# Mutation trials on a minibinder against a HicB family antitoxin

The target was the type II toxin-antitoxin system HicB family antitoxin from Paracraurococcus ruber.

Target sequence: MRTFERTYLYPLDVVVGPDVIIITCPDIPEMVACGGDDLAASVHAADDVLVSVLSGYVEGGRAIPVPSPAVGRPIARLPTQMVAKLLLHDVMLIDGVSDQRLAALLGVDRDTVRHLRAPMHSSTVGAIGEAFRAIGLRLVIAAHSVAATEDTAD

Starting binder sequence: RLTLSQARFVVKTLAKNNNVEMTDEEVEEIAKIIAELPAGYSFSLRGLMKDASPEQRELIEEFIERLKSN

The predicted pose of the binder on its target:
């Protein structure tokens, strides 16, 4: 049985400067989030930057960076729907499935596939699940406790 | 907008985190771009290129490549 697993759990580094708090991500060296003196706002800003950057990876046809181990660092929060779309993207890239091929498999036009694949575009869980089924996979979803990770950020 | 002082700290932090050695002049050059462009407090270096001049884009791209190659 073939299994394709990615968690997309990106650790964040918090760097406190004299007049700014900087949040960086070791897996995406080009991203920066600054929240002034409010750590919680800074972490939320980092989530938004990460969403934008990873969306660019999808649009550019690039493999999504593999996350580093958290090692007690806070984890960026990505929307659950986006995580499913990032997984779909990586699988399509590995298997060589084009947008046109997926559209044919689903019986829809390319615009429908483009919206389904766009990480920031809203799609139903059902539509995303159908895309995985069309390429021979079953999307399996699990829920894990994150309290320990968020407690260390507190 | 980030002040120039804050932008210098950002550049130095990114360089340090990725083992990139930069002169004060190199830091200032990138920091001025960050402080000038309407980046707000949250950005990616690649995202800045949308508003950058061709010369600014080359500097940002070179910096990104240095960060990634270490």

All structures and outcomes below were computed predictions, with nothing measured in a lab.

## Trial 1

Against the starting design, threonine 13 to valine with serine 42 to alanine likely tied on predicted binding, and neither mutation was kept. Binder Val13 retained threonine's contact with target Val15 and added Ile22. Binder Ser42 had only grazed the target, whereas Ala42 rested on its Ala33 and Ala45. Shedding both hydroxyls gave more nonpolar contact without a net benefit.

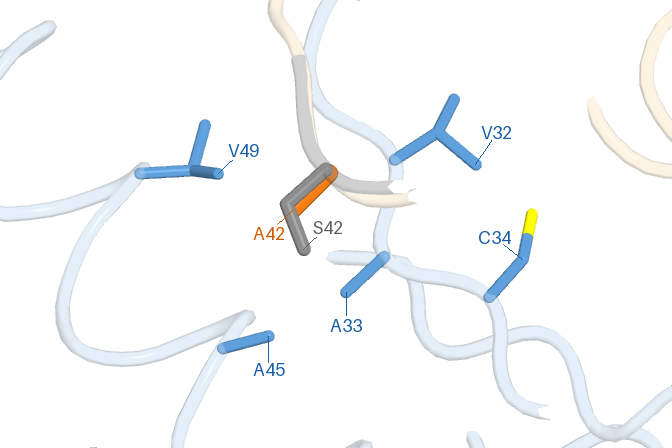
Serine 42 (gray) to alanine (orange) is shown with target Val32, Ala33, Cys34, Ala45 and Val49 (blue). Each close-up shows one of several predicted models, with close polar atoms joined by dashes; a bond that most other predictions lack is treated as absent in the text.

## Trial 2

The binder with serine 5 to glutamate and lysine 68 to histidine was predicted to match the incumbent, which stayed. Binder position 5 lost a faint contact with target Asp19. Binder Lys68 had sat near the similarly charged target Arg62, while His68 met Pro29 and hydrogen-bonded to Glu30. Any advantage may have been offset by binder Leu2 leaving target Cys34.

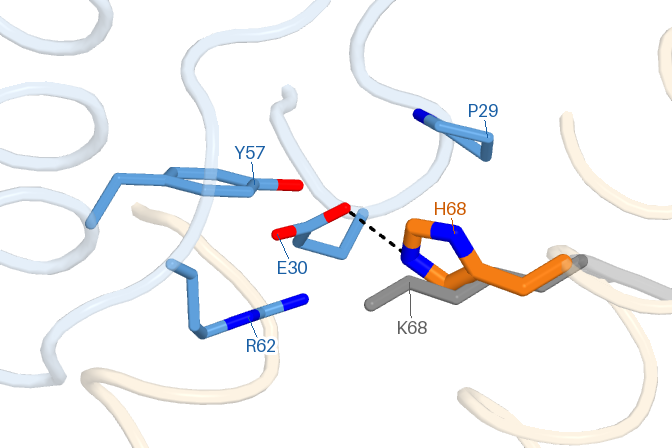
Lysine 68 to histidine is shown with target Pro29, Glu30, Tyr57 and Arg62.

## Trial 3

Phenylalanine 43 to valine with serine 44 to lysine produced weaker predicted binding, and both were dropped. In the binder's strand, Val43 kept the backbone hydrogen bond and packing with target Val32. Lys44 traded serine's contact with target Glu30 for Val49 and a hydrogen bond to Ser52, and binder Leu45 lost its backbone bond to Glu30. That loss or the missing aromatic ring could have been responsible.

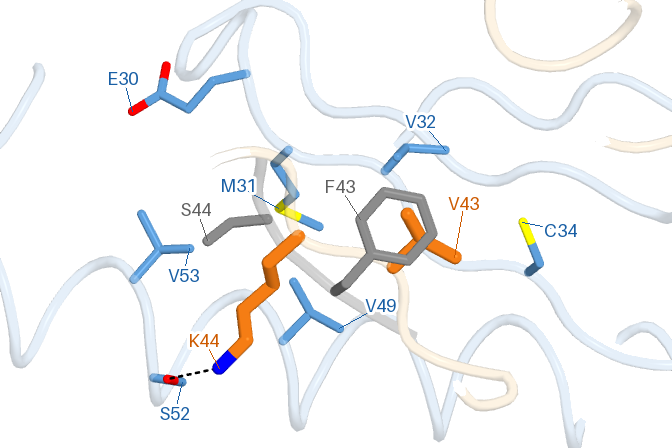
Phenylalanine 43 to valine and serine 44 to lysine appear with target Glu30, Val32, Val49 and Ser52.

## Trial 4

For this binder, phenylalanine 9 to glutamine helped predicted binding, giving a new incumbent. Phe9, in the binder's first helix, had spread across target Val15 through Pro18, plus Val20 and Ile22. Gln9 kept Val20 and hydrogen-bonded to Asp19, suggesting that this target loop suited a polar partner. Binder Thr13 also reached target Ile22, and binder Leu14 reached target Thr24.

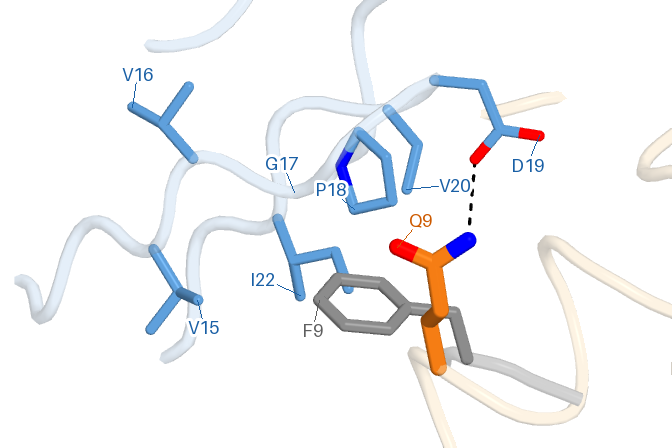
Phenylalanine 9 to glutamine is shown with target Val15 through Val20 and Ile22.

## Trial 5

Against the incumbent, threonine 13 to tryptophan with leucine 67 to phenylalanine lost heavily on predicted binding and was discarded. Binder position 13 still lay on target Val15 and Ile22, and position 67 on Pro29. However, target Thr24 lost its packing with binder Leu14 and its hydrogen bond with binder Asn17. The bulky tryptophan may have shifted the first helix, though neither mutation was tested alone.

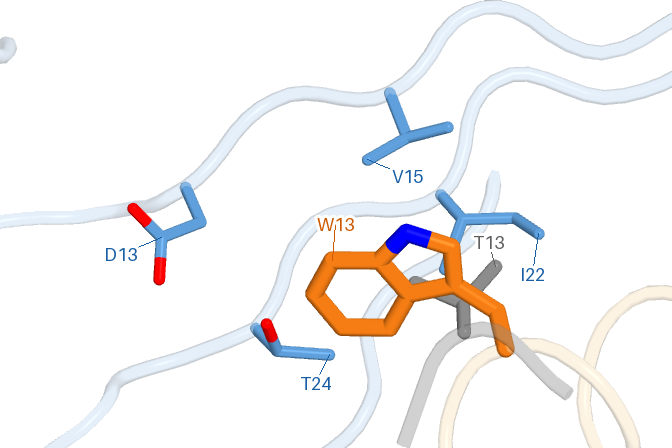
Threonine 13 to tryptophan appears with target Asp13, Val15, Ile22 and Thr24.

## Trial 6

The binder with glutamine 9 to leucine was predicted to underperform the incumbent, so Gln9 stayed. Leucine touched target Ile22 instead of Val20, and its side chain could not hydrogen-bond to Asp19. With both phenylalanine and leucine trailing glutamine, the polar bond appeared more useful here than hydrophobic contact.

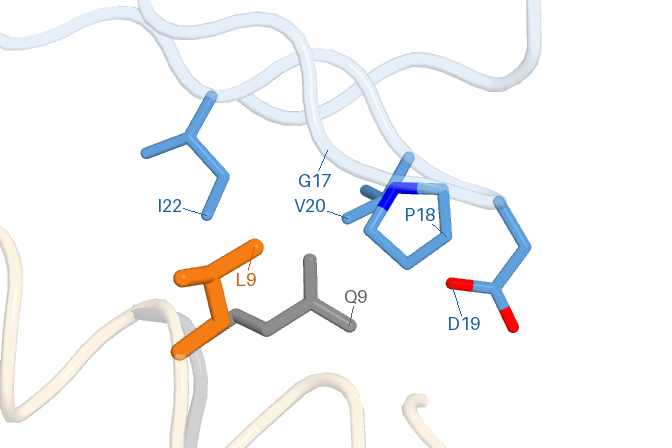
Glutamine 9 to leucine is shown with target Gly17 through Val20 and Ile22.

## Trial 7

Leucine 14 to methionine with tyrosine 41 to leucine produced tighter modelled binding, and both were carried forward. Binder Met14 kept leucine's contact with target Val32 and exchanged Thr24 for Glu30, perhaps because an unbranched, flexible chain fitted there more easily. In the binder's loop, Leu41 preserved tyrosine's backbone bond and packing with target Cys34. This trial could not apportion the gain.

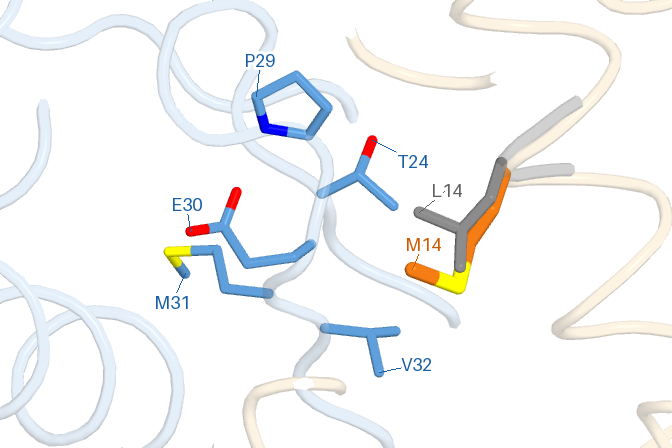
Leucine 14 to methionine appears with target Thr24 and Pro29 through Val32.

## Trial 8

Serine 42 to alanine with lysine 68 to glutamate helped predicted binding, and the pair joined the incumbent. Binder Ala42 gave up a hydrogen bond to the target Cys34 backbone, kept Ala33 and added Ala45. Binder Glu68 lost lysine's contact with target Pro29 and salt bridge to Glu30, swapping a like-charge approach to Arg62 for one to Glu30.

Those exchanges did not obviously explain the gain. New contacts nearby may have contributed: binder Asn18 met target Pro29, and binder Arg46 added packing and a backbone hydrogen bond to target Glu30.

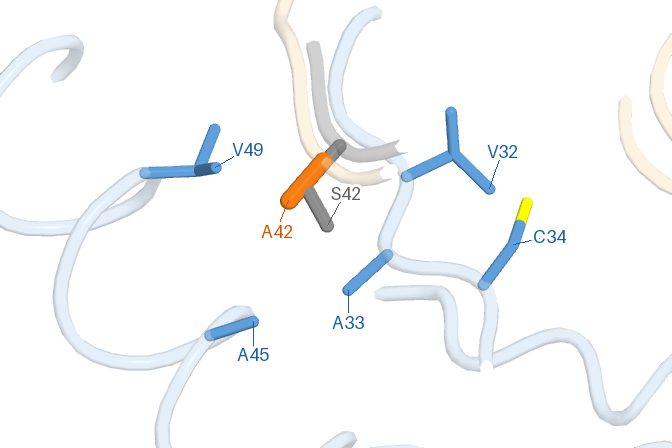
Serine 42 to alanine is shown with target Val32, Ala33, Cys34, Ala45 and Val49.

## Trial 9

Against the incumbent, leucine 41 to serine with leucine 45 to aspartate lost by a wide margin on predicted binding, and both leucines stayed. Binder Ser41 made its backbone bond with target Val32 instead of Cys34 and touched Val49, while binder Ala42 left target Ala33 and Ala45, suggesting a slipped strand. Binder Asp45 lost both the backbone bond and packing with target Glu30, plausibly through repulsion between the acids.

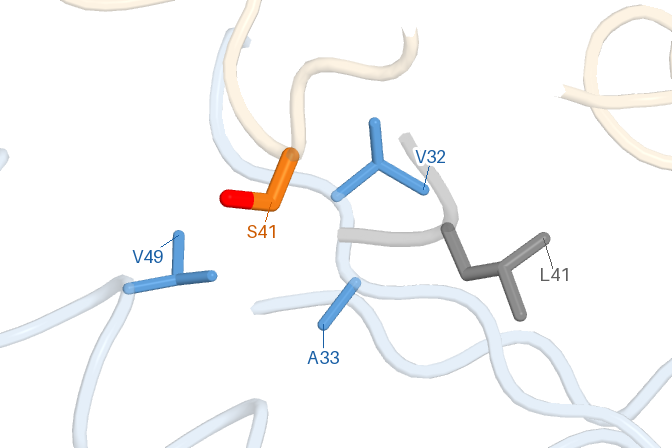
Leucine 41 to serine appears with target Val32, Ala33 and Val49, with the old binder overlaid on the new pose.

## Trial 10

The binder with leucine 45 to tyrosine and leucine 67 to glutamine was predicted to fall far short of the incumbent and was dropped. Binder Tyr45 kept the backbone bond and packing with target Glu30, but Gln67 only skimmed target Pro29, which leucine had rested against. Binder Leu41 also lost its packing with target Cys34. A polar amide may have suited the proline ring poorly, although tyrosine's bulk could also have mattered.

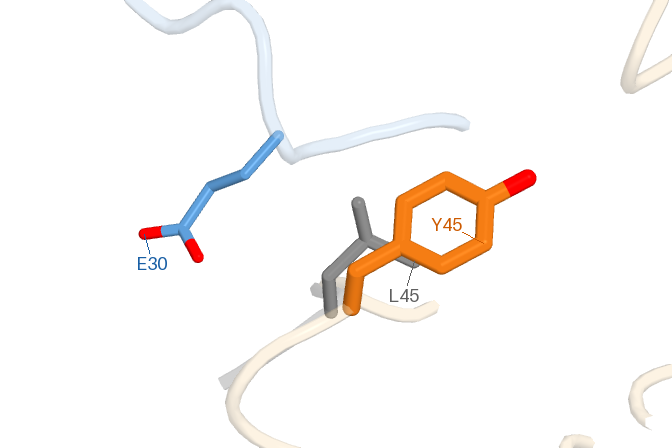
Leucine 45 to tyrosine is shown with target Glu30.

## Trial 11

Phenylalanine 43 to tyrosine produced weaker computed binding and was not kept. Both binder residues packed against target Val32 and shared a backbone bond with it, so the contacts left the loss unexplained. One possibility was the cost of placing a hydroxyl in nonpolar surroundings.

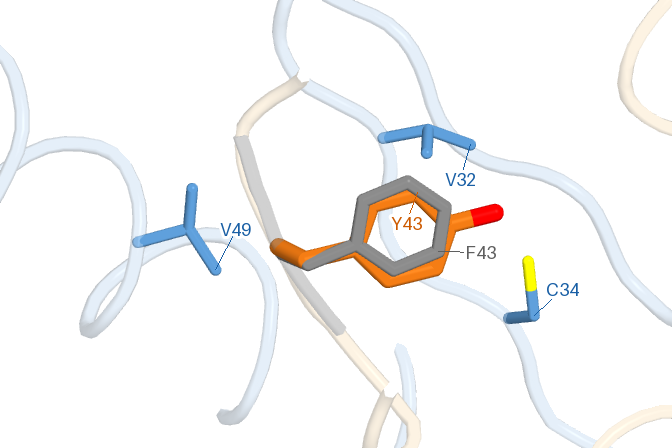
Phenylalanine 43 to tyrosine appears with target Val32, Cys34 and Val49.

## Trial 12

Valine 10 to alanine with leucine 67 to tyrosine greatly hindered predicted binding, leaving the incumbent in place. Binder Val10 had nestled against target Ile22 and Val32, which the shorter Ala10 scarcely reached. Binder Tyr67 still met target Pro29. An underfilled hydrophobic patch was a plausible cause, but the larger ring at 67 could not be excluded.

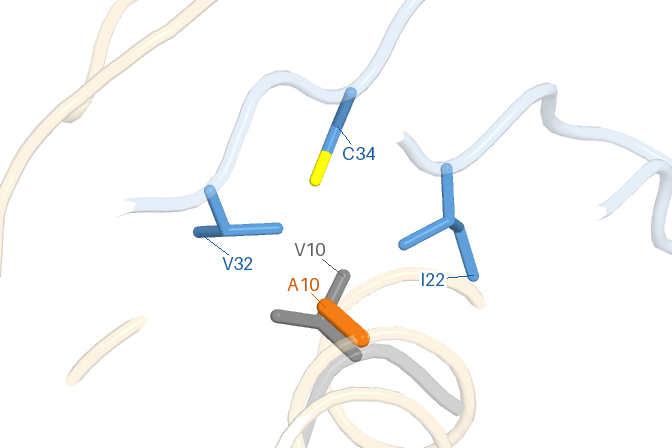
Valine 10 to alanine is shown with target Ile22, Val32 and Cys34.

## Trial 13

Against the incumbent, methionine 14 to isoleucine with phenylalanine 43 to leucine lost badly on predicted binding, and neither was kept. Binder Ile14 held target Val32 but no longer reached Glu30, which binder Ser44 also left. Binder Leu43 retained the backbone bond and packing with Val32. Branching at 14 or reduced volume at 43 may have loosened the fit, even though both remained hydrophobic.

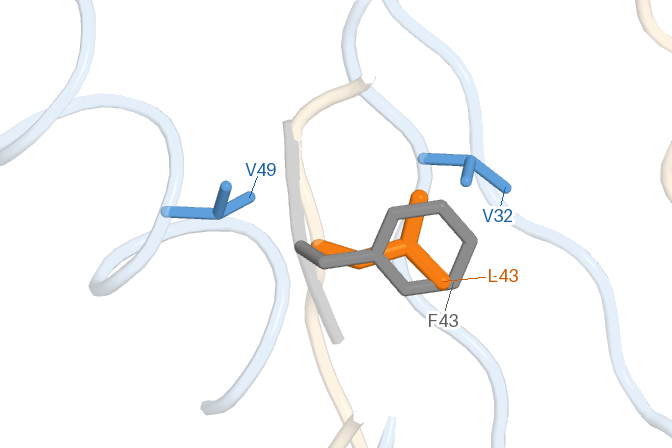
Phenylalanine 43 to leucine appears with target Val32 and Val49.

## Trial 14

The binder with glutamine 6 to lysine and leucine 41 to methionine matched the incumbent in predicted binding and was not adopted. Binder Lys6 lost glutamine's hydrogen bond to the target Asp19 backbone and only brushed that residue. Binder Met41 kept the backbone bond and packing with target Cys34. The Gln6 bond seemed dispensable, unless methionine compensated.

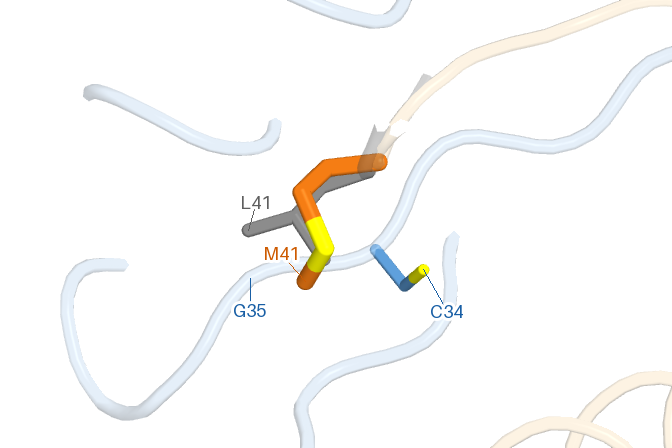
Leucine 41 to methionine is shown with target Cys34 and Gly35.

## Trial 15

Asparagine 17 to lysine with alanine 39 to glycine produced tighter predicted binding, making a new incumbent. Binder Asn17 had hydrogen-bonded to target Thr24, whereas Lys17 lay against target Asp13. Opposite charges may have helped, although no salt bridge was seen. Binder position 39 had no stable target contact before or after, but glycine could have relaxed that loop.

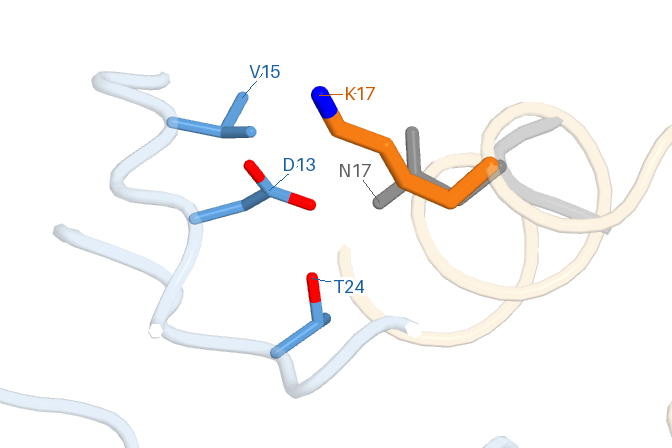
Asparagine 17 to lysine appears with target Asp13, Val15 and Thr24.

## Trial 16

Leucine 41 to phenylalanine with arginine 46 to proline hindered modelled binding, and both were dropped. Binder Phe41 engaged target Cys34 as leucine had. Binder Pro46 still touched target Glu30 but lost arginine's salt bridge and backbone hydrogen bond to it. Binder Ser44 and Glu68 also left target Glu30 and Pro29, respectively. Proline, lacking a charge and a backbone NH, seemed the likelier cause but was not tested alone.

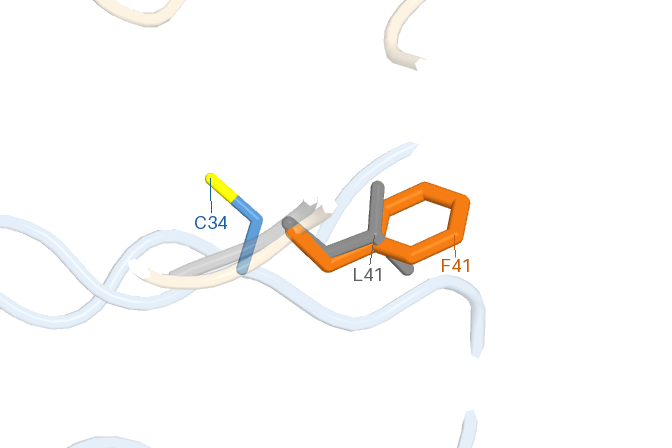
Leucine 41 to phenylalanine is shown with target Cys34.

## Trial 17

Against the incumbent, leucine 41 to tyrosine likely tied on predicted binding, so Leu41 stayed. Restoring the binder's original residue preserved the backbone bond and packing with target Cys34. This suggested that Met14 had supplied the gain in trial 7, although the surrounding sequence had since changed.

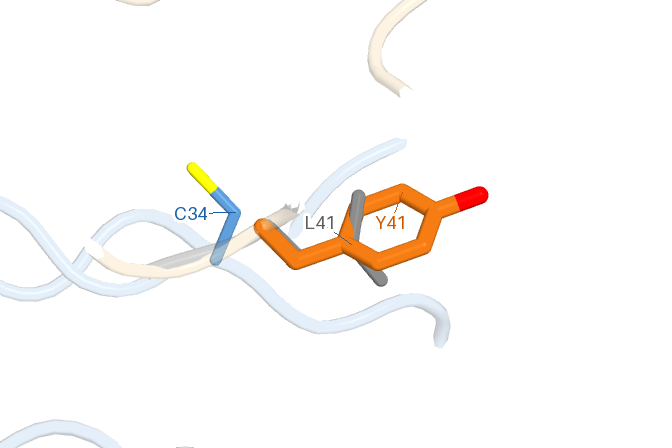
Leucine 41 to tyrosine appears with target Cys34.

## Trial 18

The binder with alanine 42 to tyrosine was predicted to underperform the incumbent and was discarded. Tyr42 kept target Ala33 and Ala45 and extended to Val49, but binder Met14 lost target Val32. The large ring may have gained its contact by disturbing the neighbouring fit.

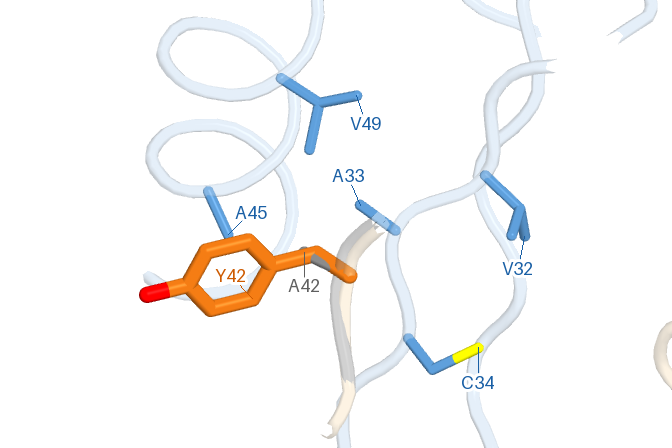
Alanine 42 to tyrosine is shown with target Val32, Ala33, Cys34, Ala45 and Val49.

## Final design

The best design came from trial 15, with far better predicted binding than the start and a confidently modelled interface. Its new residues were Gln9, Met14, Lys17, Gly39, Leu41, Ala42 and Glu68.

Final sequence: RLTLSQARQVVKTMAKKNNVEMTDEEVEEIAKIIAELPGGLAFSLRGLMKDASPEQRELIEEFIERLESN

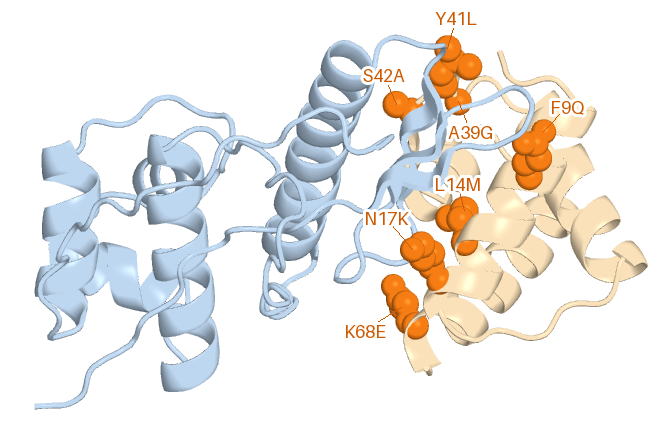
The final complex is shown with the target pale blue, the binder pale orange and side chains differing from the start as orange spheres.

## What the target wanted from a binder

The predictions favored backbone pairing of binder positions 41, 43 and 45 with target Cys34, Val32 and Glu30. Position 41 accepted leucine, tyrosine or methionine. Small alanine suited 42, phenylalanine suited 43, and the best design kept Leu45 and the salt bridge from Arg46 to target Glu30.

Along the binder's first helix, they favored polar Gln9 facing target Asp19, with nonpolar Val10 on target Ile22 and Val32 and flexible Met14 beside it. Binder Lys17 near target Asp13 was favored together with Gly39, as was binder Glu68 together with Ala42.

They disfavored hydrophobic residues at binder position 9 and tyrosine at 42 or 43. Paired mutations also cautioned, less conclusively, against shrinking 10, a bulky ring at 13, small polar residues at 41 and 45, proline at 46, and replacing Leu67 where it covered target Pro29.